# Side-chain replacements in a minibinder against PdaA

The target is the peptidoglycan-N-acetylmuramic acid deacetylase PdaA from Bacillota.

Target sequence: MNIQSISPSILICHGNTDKIQIALTYDAGFEDSETEEILKVLRKHQIRCTFFMTGFWVNKFPKLANKIVSEGHEIGNHSFDHPDMRKIPYNDMIKNIIDGEKAIYNITGIKTTLFREPFGHWNDEVLKAVGEAGYKYSIYWSIDPIDWALPPMQVIVNKVLCKAKNGAIVLMHIAGNNTAAATDRIIENLEARKYKLITVSEILK

Starting binder sequence: GMTREEIVKKLLKEVKKPYYKVKYLENVVEEERDRLVAQGGGSNKDIIELMDEILSALKFIMVALYKILEKLINLL

Structure prediction before any mutation:
Amino acid sequence: MNIQSISPSILICHGNTDKIQIALTYDAGFEDSETEEILKVLRKHQIRCTFFMTGFWVNKFPKLANKIVSEGHEIGNHSFDHPDMRKIPYNDMIKNIIDGEKAIYNITGIKTTLFREPFGHWNDEVLKAVGEAGYKYSIYWSIDPIDWALPPMQVIVNKVLCKAKNGAIVLMHIAGNNTAAATDRIIENLEARKYKLITVSEILK
Amino acid sequence: GMTREEIVKKLLKEVKKPYYKVKYLENVVEEERDRLVAQGGGSNKDIIELMDEILSALKFIMVALYKILEKLINLL
């Protein structure tokens, strides 16, 4: 950890816009409902995605966390227990981020390099704390289909496909009930449109 | 009577409902606020300020409900 870095993390809403690439991402917060179904879809299409996990989630579902890793997906840090970072003391922000990183490492062996803020709630002080915790990037998104509200599968699909563009980062969640089915249709249509579906680290290159 | 596990699962189901409704409302208000700000905001400054107050309250409630959901999951 480079605690001498005082550069705030850089808020990232999209990747490289010069390439026909999209990153699908999945947040894992407090519960599981579709992790195995999503993994089955990703395996069917032979793509690798990025999962942002809380330390809480990894501790509660260690077998699922390790399955995500063993199937080759990228893992990002989603804090330890998903506080609103804007509402806790600065040093507690850093501690919570590091505790999330440690929980992920202890269960999976993965040292995370990407961070995503709980609730998507950030301000300049949060970005500074994320940077001080050793994360160069805060990964936001450019497409949010609101899958967590449990809409019909086709609503999720249409929102992603309507907004799809080079470098898009799509926010989805493992706690839905139509996300896996939507993911299957999204991948099929995006690949037909010649998009490569890659991890966040890859889309930032 | 319900078992301990059945009680916790029922509470989890019922607390998730308001959590996701608050989260959805936060999303709707934030989207509309951003639209008004992008238009310059001018004659709608008072509405934008009220939207900020609404967002602050919704975010507080959302975080509180999230903490309860974590506690319920830990009992399973």
């Amino acid at each position: 950890m480079n605690i001498q870095s005082i550069s705030p993390s850089i808020l990232i809403c999209h990747g490289n816009t010069d390439k026909i690439q999209i990153a699908l991402t999945y947040d894992a917060g407090f519960e599981d409902s579709e992790t195995e179904e999503i993994l089955k879809v990703l395996r069917k299409h032979q793509i690798r995605c990025t999962f942002f996990m809380t330390g809480f989630w990894v501790n509660k579902f260690p077998k699922l966390a390790n399955k995500i890793v063993s199937e080759g997906h990228e893992i990002g840090n989603h804090s330890f227990d998903h506080p609103d970072m804007r509402k806790i003391p600065y040093n507690d922000m850093i501690k919570n981020i590091i505790d999330g990183e440690k929980a992920i490492y202890n269960i999976t062996g993965i040292k995370t390099t990407l961070f995503r803020e709980p609730f998507g709630h950030w301000n300049d002080e949060v970005l500074k704390a994320v940077g001080e915790a050793g994360y160069k990037y805060s990964i936001y998104w450019s497409i949010d289909p609101i899958d967590w509200a449990l809409p019909p599968m086709q609503v999720i699909v249409n929102k992603v496909l309507c907004k799809a563009k080079n470098g898009a980062i799509v926010l989805m969640h493992i706690a839905g009930n139509n996300t896996a089915a939507a993911t299957d249709r999204i991948i099929e249509n995006l690949e037909a449109r010649k998009y490569k579906l890659i991890t966040v680290s890859e889309i930032l290159k | 009577g319900m078992t301990r596990e059945e009680i916790v699962k029922k509470l989890l189901k019922e607390v998730k409902k308001p959590y996701y409704k608050v989260k959805y409302l936060e999303n709707v208000v934030e989207e509309e606020r951003d639209r008004l700000v992008a238009q310059g905001g001018g004659s709608n400054k008072d509405i934008i300020e009220l939207m900020d107050e609404i967002l602050s309250a919704l975010k507080f409630i959302m975080v509180a409900l999230y903490k309860i959901l974590e506690k319920l999951i830990n009992l399973l």

All structures and outcomes here are computed predictions, unverified by experiment.

## E to S at position 70

Does E to S at position 70 make a better binder than the starting design? No, it is predicted to be a poorer one. In the binder's second helix, E70 packs against target F56 and D81, despite sharing D81's negative charge. The mutant has no reliable pose, perhaps because serine is too short to keep that packing.

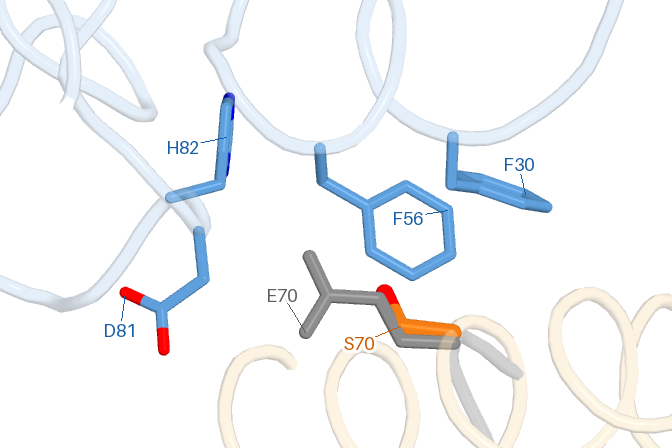
E to S at position 70, with the old side chain gray, the new one orange, and target F30, F56, D81 and H82 blue. Dashes in these pictures mark polar contacts in a single prediction; the text counts only contacts that most of the models share.

## L to I at position 69

Is binding enhanced by L to I at position 69? No, predicted binding is greatly diminished. L69, in the second helix, rests on target F30, whereas the mutant cannot be placed with confidence. Both side chains are hydrophobic and equal in size, so shape probably matters here.

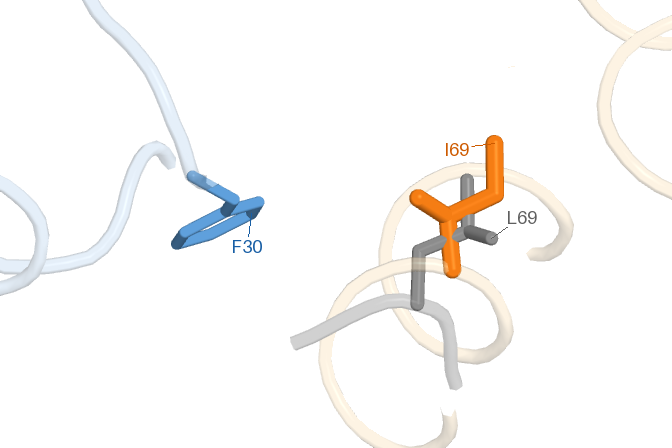
L to I at position 69, beside target F30.

## N to H at position 27

Does N to H at position 27 improve recognition of the target? Yes, modelled recognition improves. In the first helix, N27 only grazes target D144 and I146, while histidine packs against I146 and W148. The larger side chain plausibly reaches this hydrophobic patch better. Elsewhere, binder Y66 gains contact with target G29, and binder V63 loses target D84. This mutant becomes the best design so far.

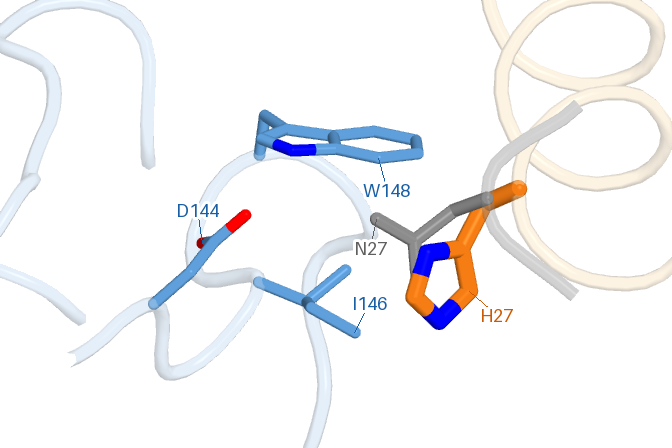
N to H at position 27, with target D144, I146 and W148.

## L to Y at position 76

Would one expect L to Y at position 76 to weaken binding? Yes, weaker binding is expected. The binder's last residue lies in a loop and only brushes target K60 as either leucine or tyrosine, so the contacts do not explain the loss.

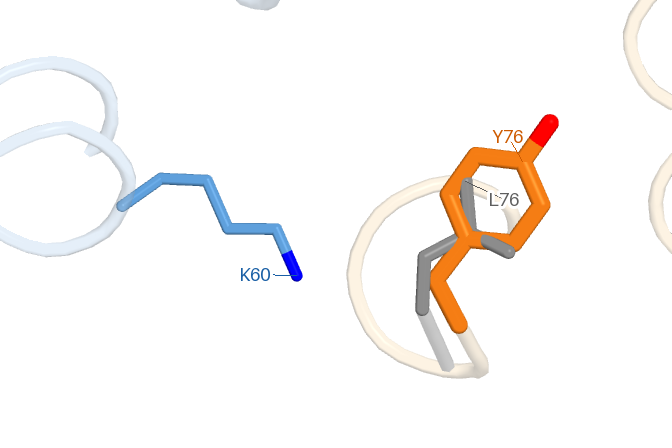
L to Y at position 76, near target K60.

## H to M at position 27

Does H to M at position 27 beat the best design so far? No, they are predicted to be on par. Methionine keeps the packing on target I146 but gives up W148, suggesting that I146 is the more useful partner. The binder retains H27.

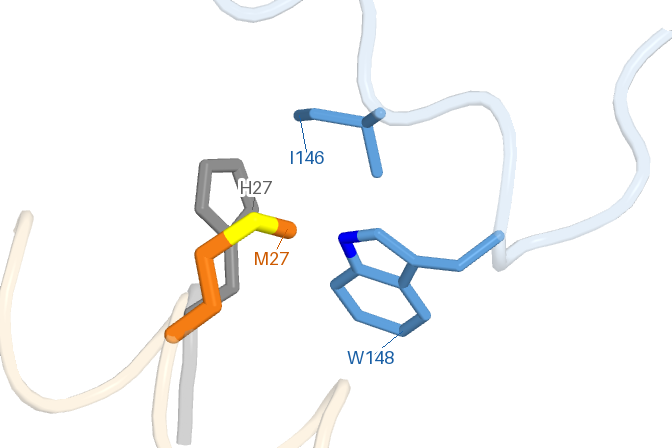
H to M at position 27, with target I146 and W148.

## E to P at position 26 and E to D at position 70

Is binding enhanced by E to P at position 26 with E to D at position 70? No, predicted binding falls sharply. Binder E26 scarcely reaches target H121, and binder E70 lies against target F56 and D81. The mutant has no dependable pose. Proline may disrupt the first helix, and aspartate keeps the charge with less reach, but their effects cannot be separated.

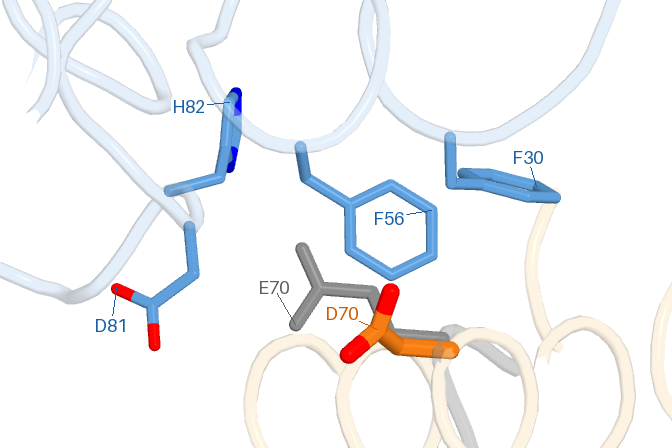
E to D at position 70, laid onto the earlier pose, with target F30, F56, D81 and H82.

## Y to E at position 19

Does Y to E at position 19 improve recognition? No, modelled recognition is far worse. Y19, in the first helix, only skims target F30 and F119, yet the mutant's placement becomes uncertain. Such light contacts explain little, though a charge may be poorly tolerated beside these aromatic rings.

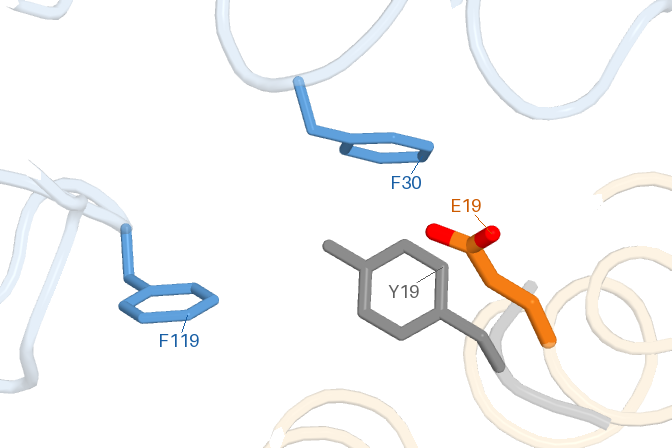
Y to E at position 19, laid onto the earlier pose, with target F30 and F119.

## E to Y at position 70 and L to Y at position 76

Should E to Y at position 70 with L to Y at position 76 weaken binding? Yes, much weaker binding is expected. Binder E70's packing on target F56 and D81 gives way to an uncertain pose. The replacement at position 76 is already unfavorable alone, and a bulky ring at 70 may add crowding.

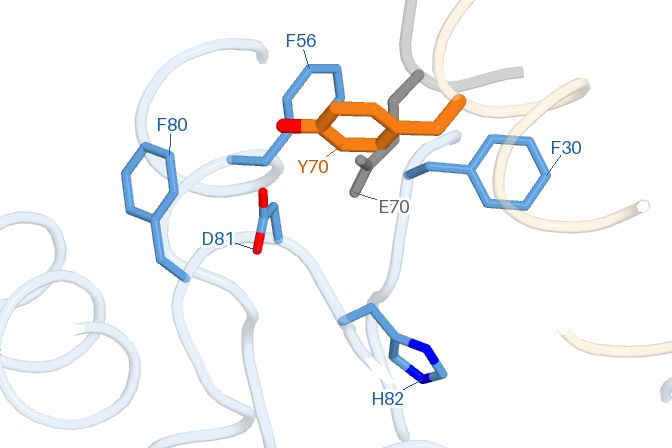
E to Y at position 70, with target F30, F56, F80, D81 and H82.

## Y to L at position 66 and I to M at position 73

Do Y to L at position 66 and I to M at position 73 make a better binder? No, the prediction is far poorer, with no trustworthy pose. In the second helix, Y66 packs against target G29, F30, H82 and F119 and hydrogen-bonds to F30's backbone, while binder I73 meets target F30, F56 and K60. Losing tyrosine's ring and hydroxyl is a plausible cause, though neither replacement is tested alone.

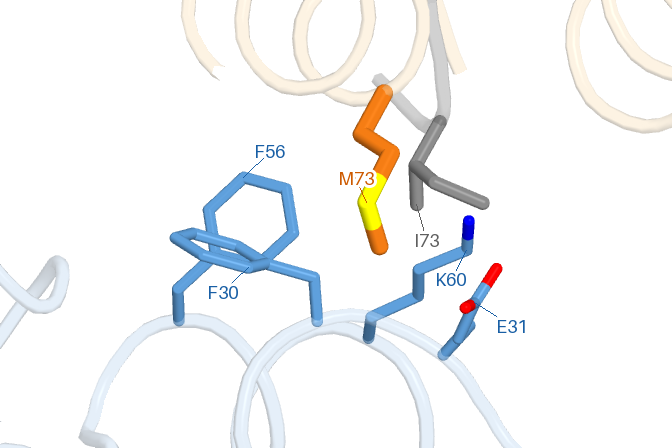
I to M at position 73, with target F30, E31, F56 and K60.

## I to R at position 73

Is binding enhanced by I to R at position 73? No, predicted binding is greatly diminished. Isoleucine nestles against target F30, F56 and K60, whereas the mutant finds no convincing placement. Arginine probably suits this spot poorly because it brings a positive charge beside two aromatic rings and a lysine.

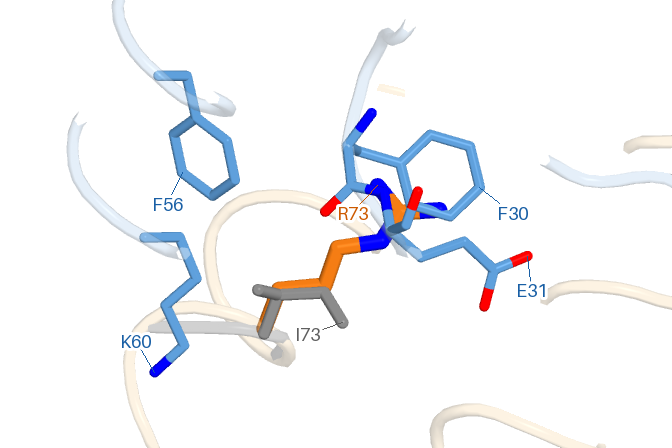
I to R at position 73, laid onto the earlier pose, with target F30, E31, F56 and K60.

## Y to M at position 24 and K to S at position 59

Do Y to M at position 24 and K to S at position 59 improve recognition? Yes, modelled recognition improves greatly. Position 24, in the first helix, packs against target W148 either way. K59, in the second, touches target H121 but sits near the positive R86, while serine instead hydrogen-bonds to target D84.

Binder S56 also gains a hydrogen bond to target K87, and binder V63 and I73 add packing on target D84 and E31, respectively. Relief of charge repulsion may contribute, although neither replacement is isolated. Both are carried forward.

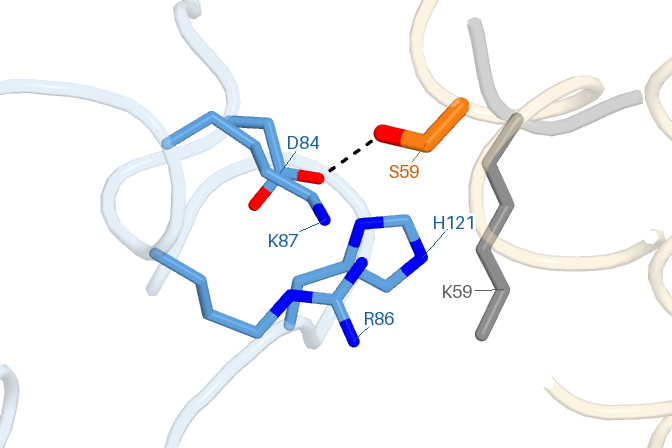
K to S at position 59, with target D84, R86, K87 and H121.

## S to D at position 59 and I to H at position 73

Would one expect S to D at position 59 with I to H at position 73 to weaken binding? Yes, far weaker binding is expected. Aspartate forms a salt bridge with target R86, but trades the hydrogen bond to D84 for a close like charge. Histidine hydrogen-bonds to the backbone of target F30 and exchanges F56 for F61.

Binder K67 gains a salt bridge to target D81, but binder K16, M24 and E26 lose contacts with target F30, W148 and H121, respectively. The new bonds apparently cannot offset the combined losses.

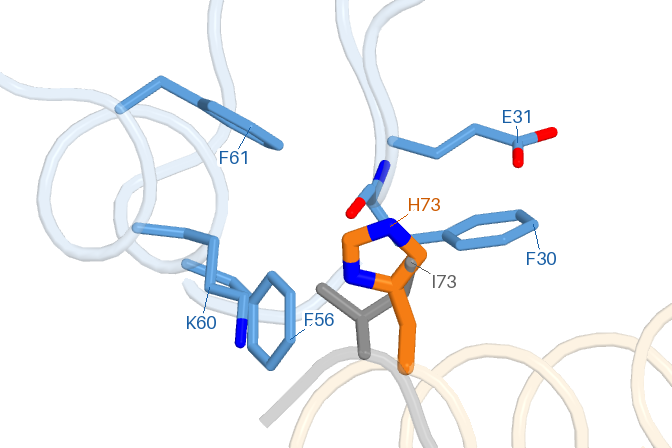
I to H at position 73, with target F30, E31, F56, K60 and F61.

## E to M at position 70 and I to M at position 73

Do E to M at position 70 and I to M at position 73 beat the best design so far? No, predicted binding is on par. Binder M70 keeps target F56 and D81 without the like charge. Binder M73 shifts packing from target K60 to F61, and binder Y66 loses its hydrogen bond to target F30. Gains and losses may cancel, and the pair is not kept.

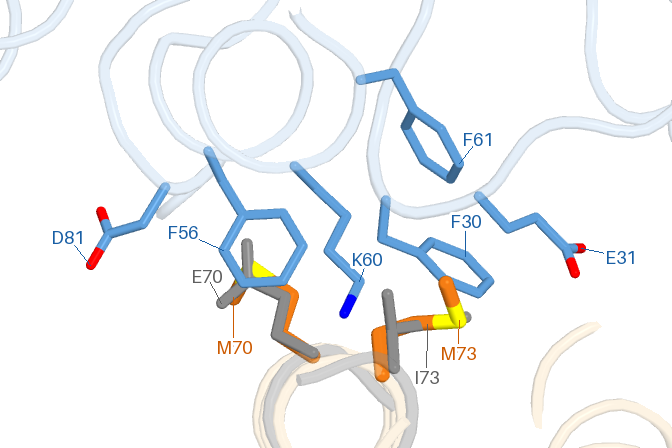
E to M at position 70 and I to M at position 73, with target F30, E31, F56, K60, F61 and D81.

## F to D at position 60 and E to M at position 70

Is binding enhanced by F to D at position 60 with E to M at position 70? Yes, predicted binding is enhanced. In the second helix, F60 has no consistent target contact, whereas aspartate packs against target K87 and forms a salt bridge with it. Binder S56 adds a backbone hydrogen bond to that lysine. Methionine again preserves packing while removing the charge beside target D81. Either replacement could account for the gain, and both are kept.

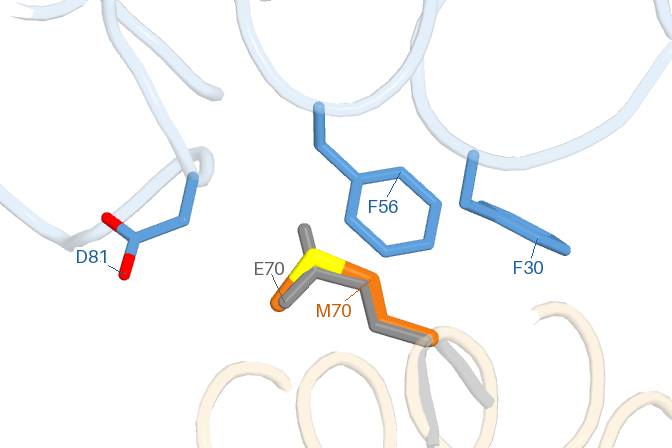
E to M at position 70, with target F30, F56 and D81.

## S to Q at position 59 and Y to D at position 66

Do S to Q at position 59 and Y to D at position 66 improve recognition? No, modelled recognition is far worse. Glutamine hydrogen-bonds to target H121 instead of D84. Aspartate bonds to target H82 but loses tyrosine's broad packing, and binder K16, Y19 and Y20 lose their aromatic partners. The missing ring is a likely cause, though glutamine may share the blame.

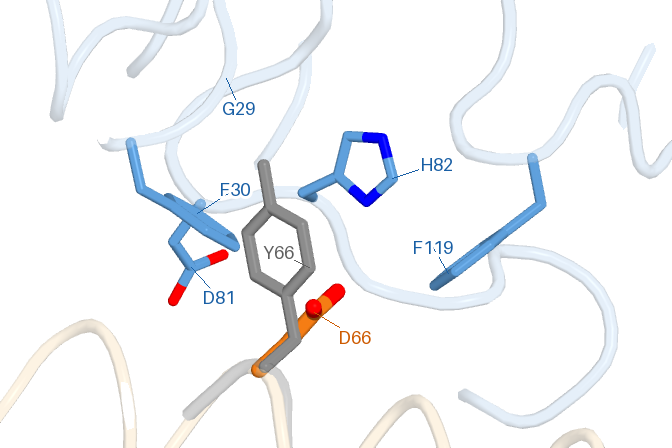
Y to D at position 66, with target G29, F30, D81, H82 and F119.

## Y to F at position 19 and L to K at position 76

Should Y to F at position 19 with L to K at position 76 weaken binding? No, comparable binding is expected. Binder Y19 now packs against target F119, as does phenylalanine, so the hydroxyl seems dispensable. Lysine, like leucine, hardly reaches target K60. Neither replacement is kept.

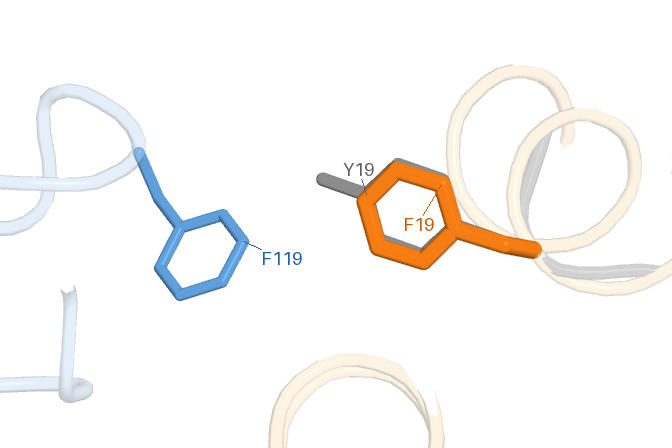
Y to F at position 19, beside target F119.

## The best design and what the target favors

The best design overall carries Y to M at position 24, N to H at 27, K to S at 59, F to D at 60 and E to M at 70. It has a confidently modelled interface and is predicted to bind far better than the start.

Final binder sequence: GMTREEIVKKLLKEVKKPYYKVKMLEHVVEEERDRLVAQGGGSNKDIIELMDEILSALSDIMVALYKILMKLINLL

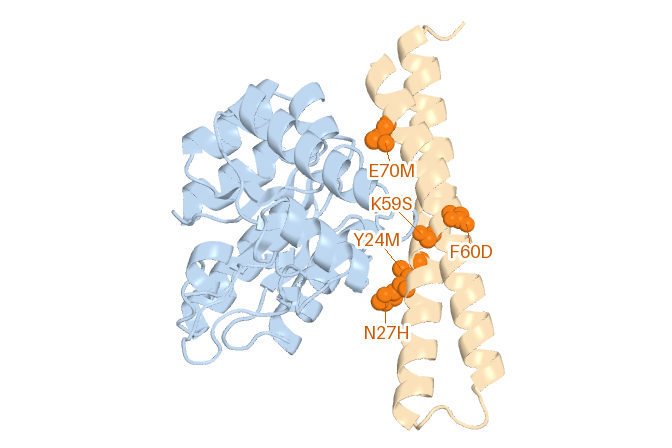
The final complex, with the target pale blue, the binder pale orange, and side chains that differ from the start as orange spheres.

The predictions favor a second helix that covers target F30, F56 and F119 with well-fitted, largely hydrophobic side chains: M62, V63, Y66, L69, M70 and I73. Near target D84, R86 and K87, they favor small polar residues at binder positions 56 and 59 and an acid at 60, although the evidence for 59, 60 and methionine at 70 comes from paired replacements.

On the first helix, they favor an aromatic ring at 19 facing target F119, and histidine or methionine at 27 reaching target I146. Binder K16 pairs with target E31, while positions 20, 23 and 24 cover target W148.

The predictions argue against glutamate at 19, isoleucine at 69, serine at 70, arginine at 73 and tyrosine at 76. More tentatively, paired replacements warn against losing the tyrosine at 66, putting proline in the first helix, or placing either charge at 59, where the target presents both an acid and a base.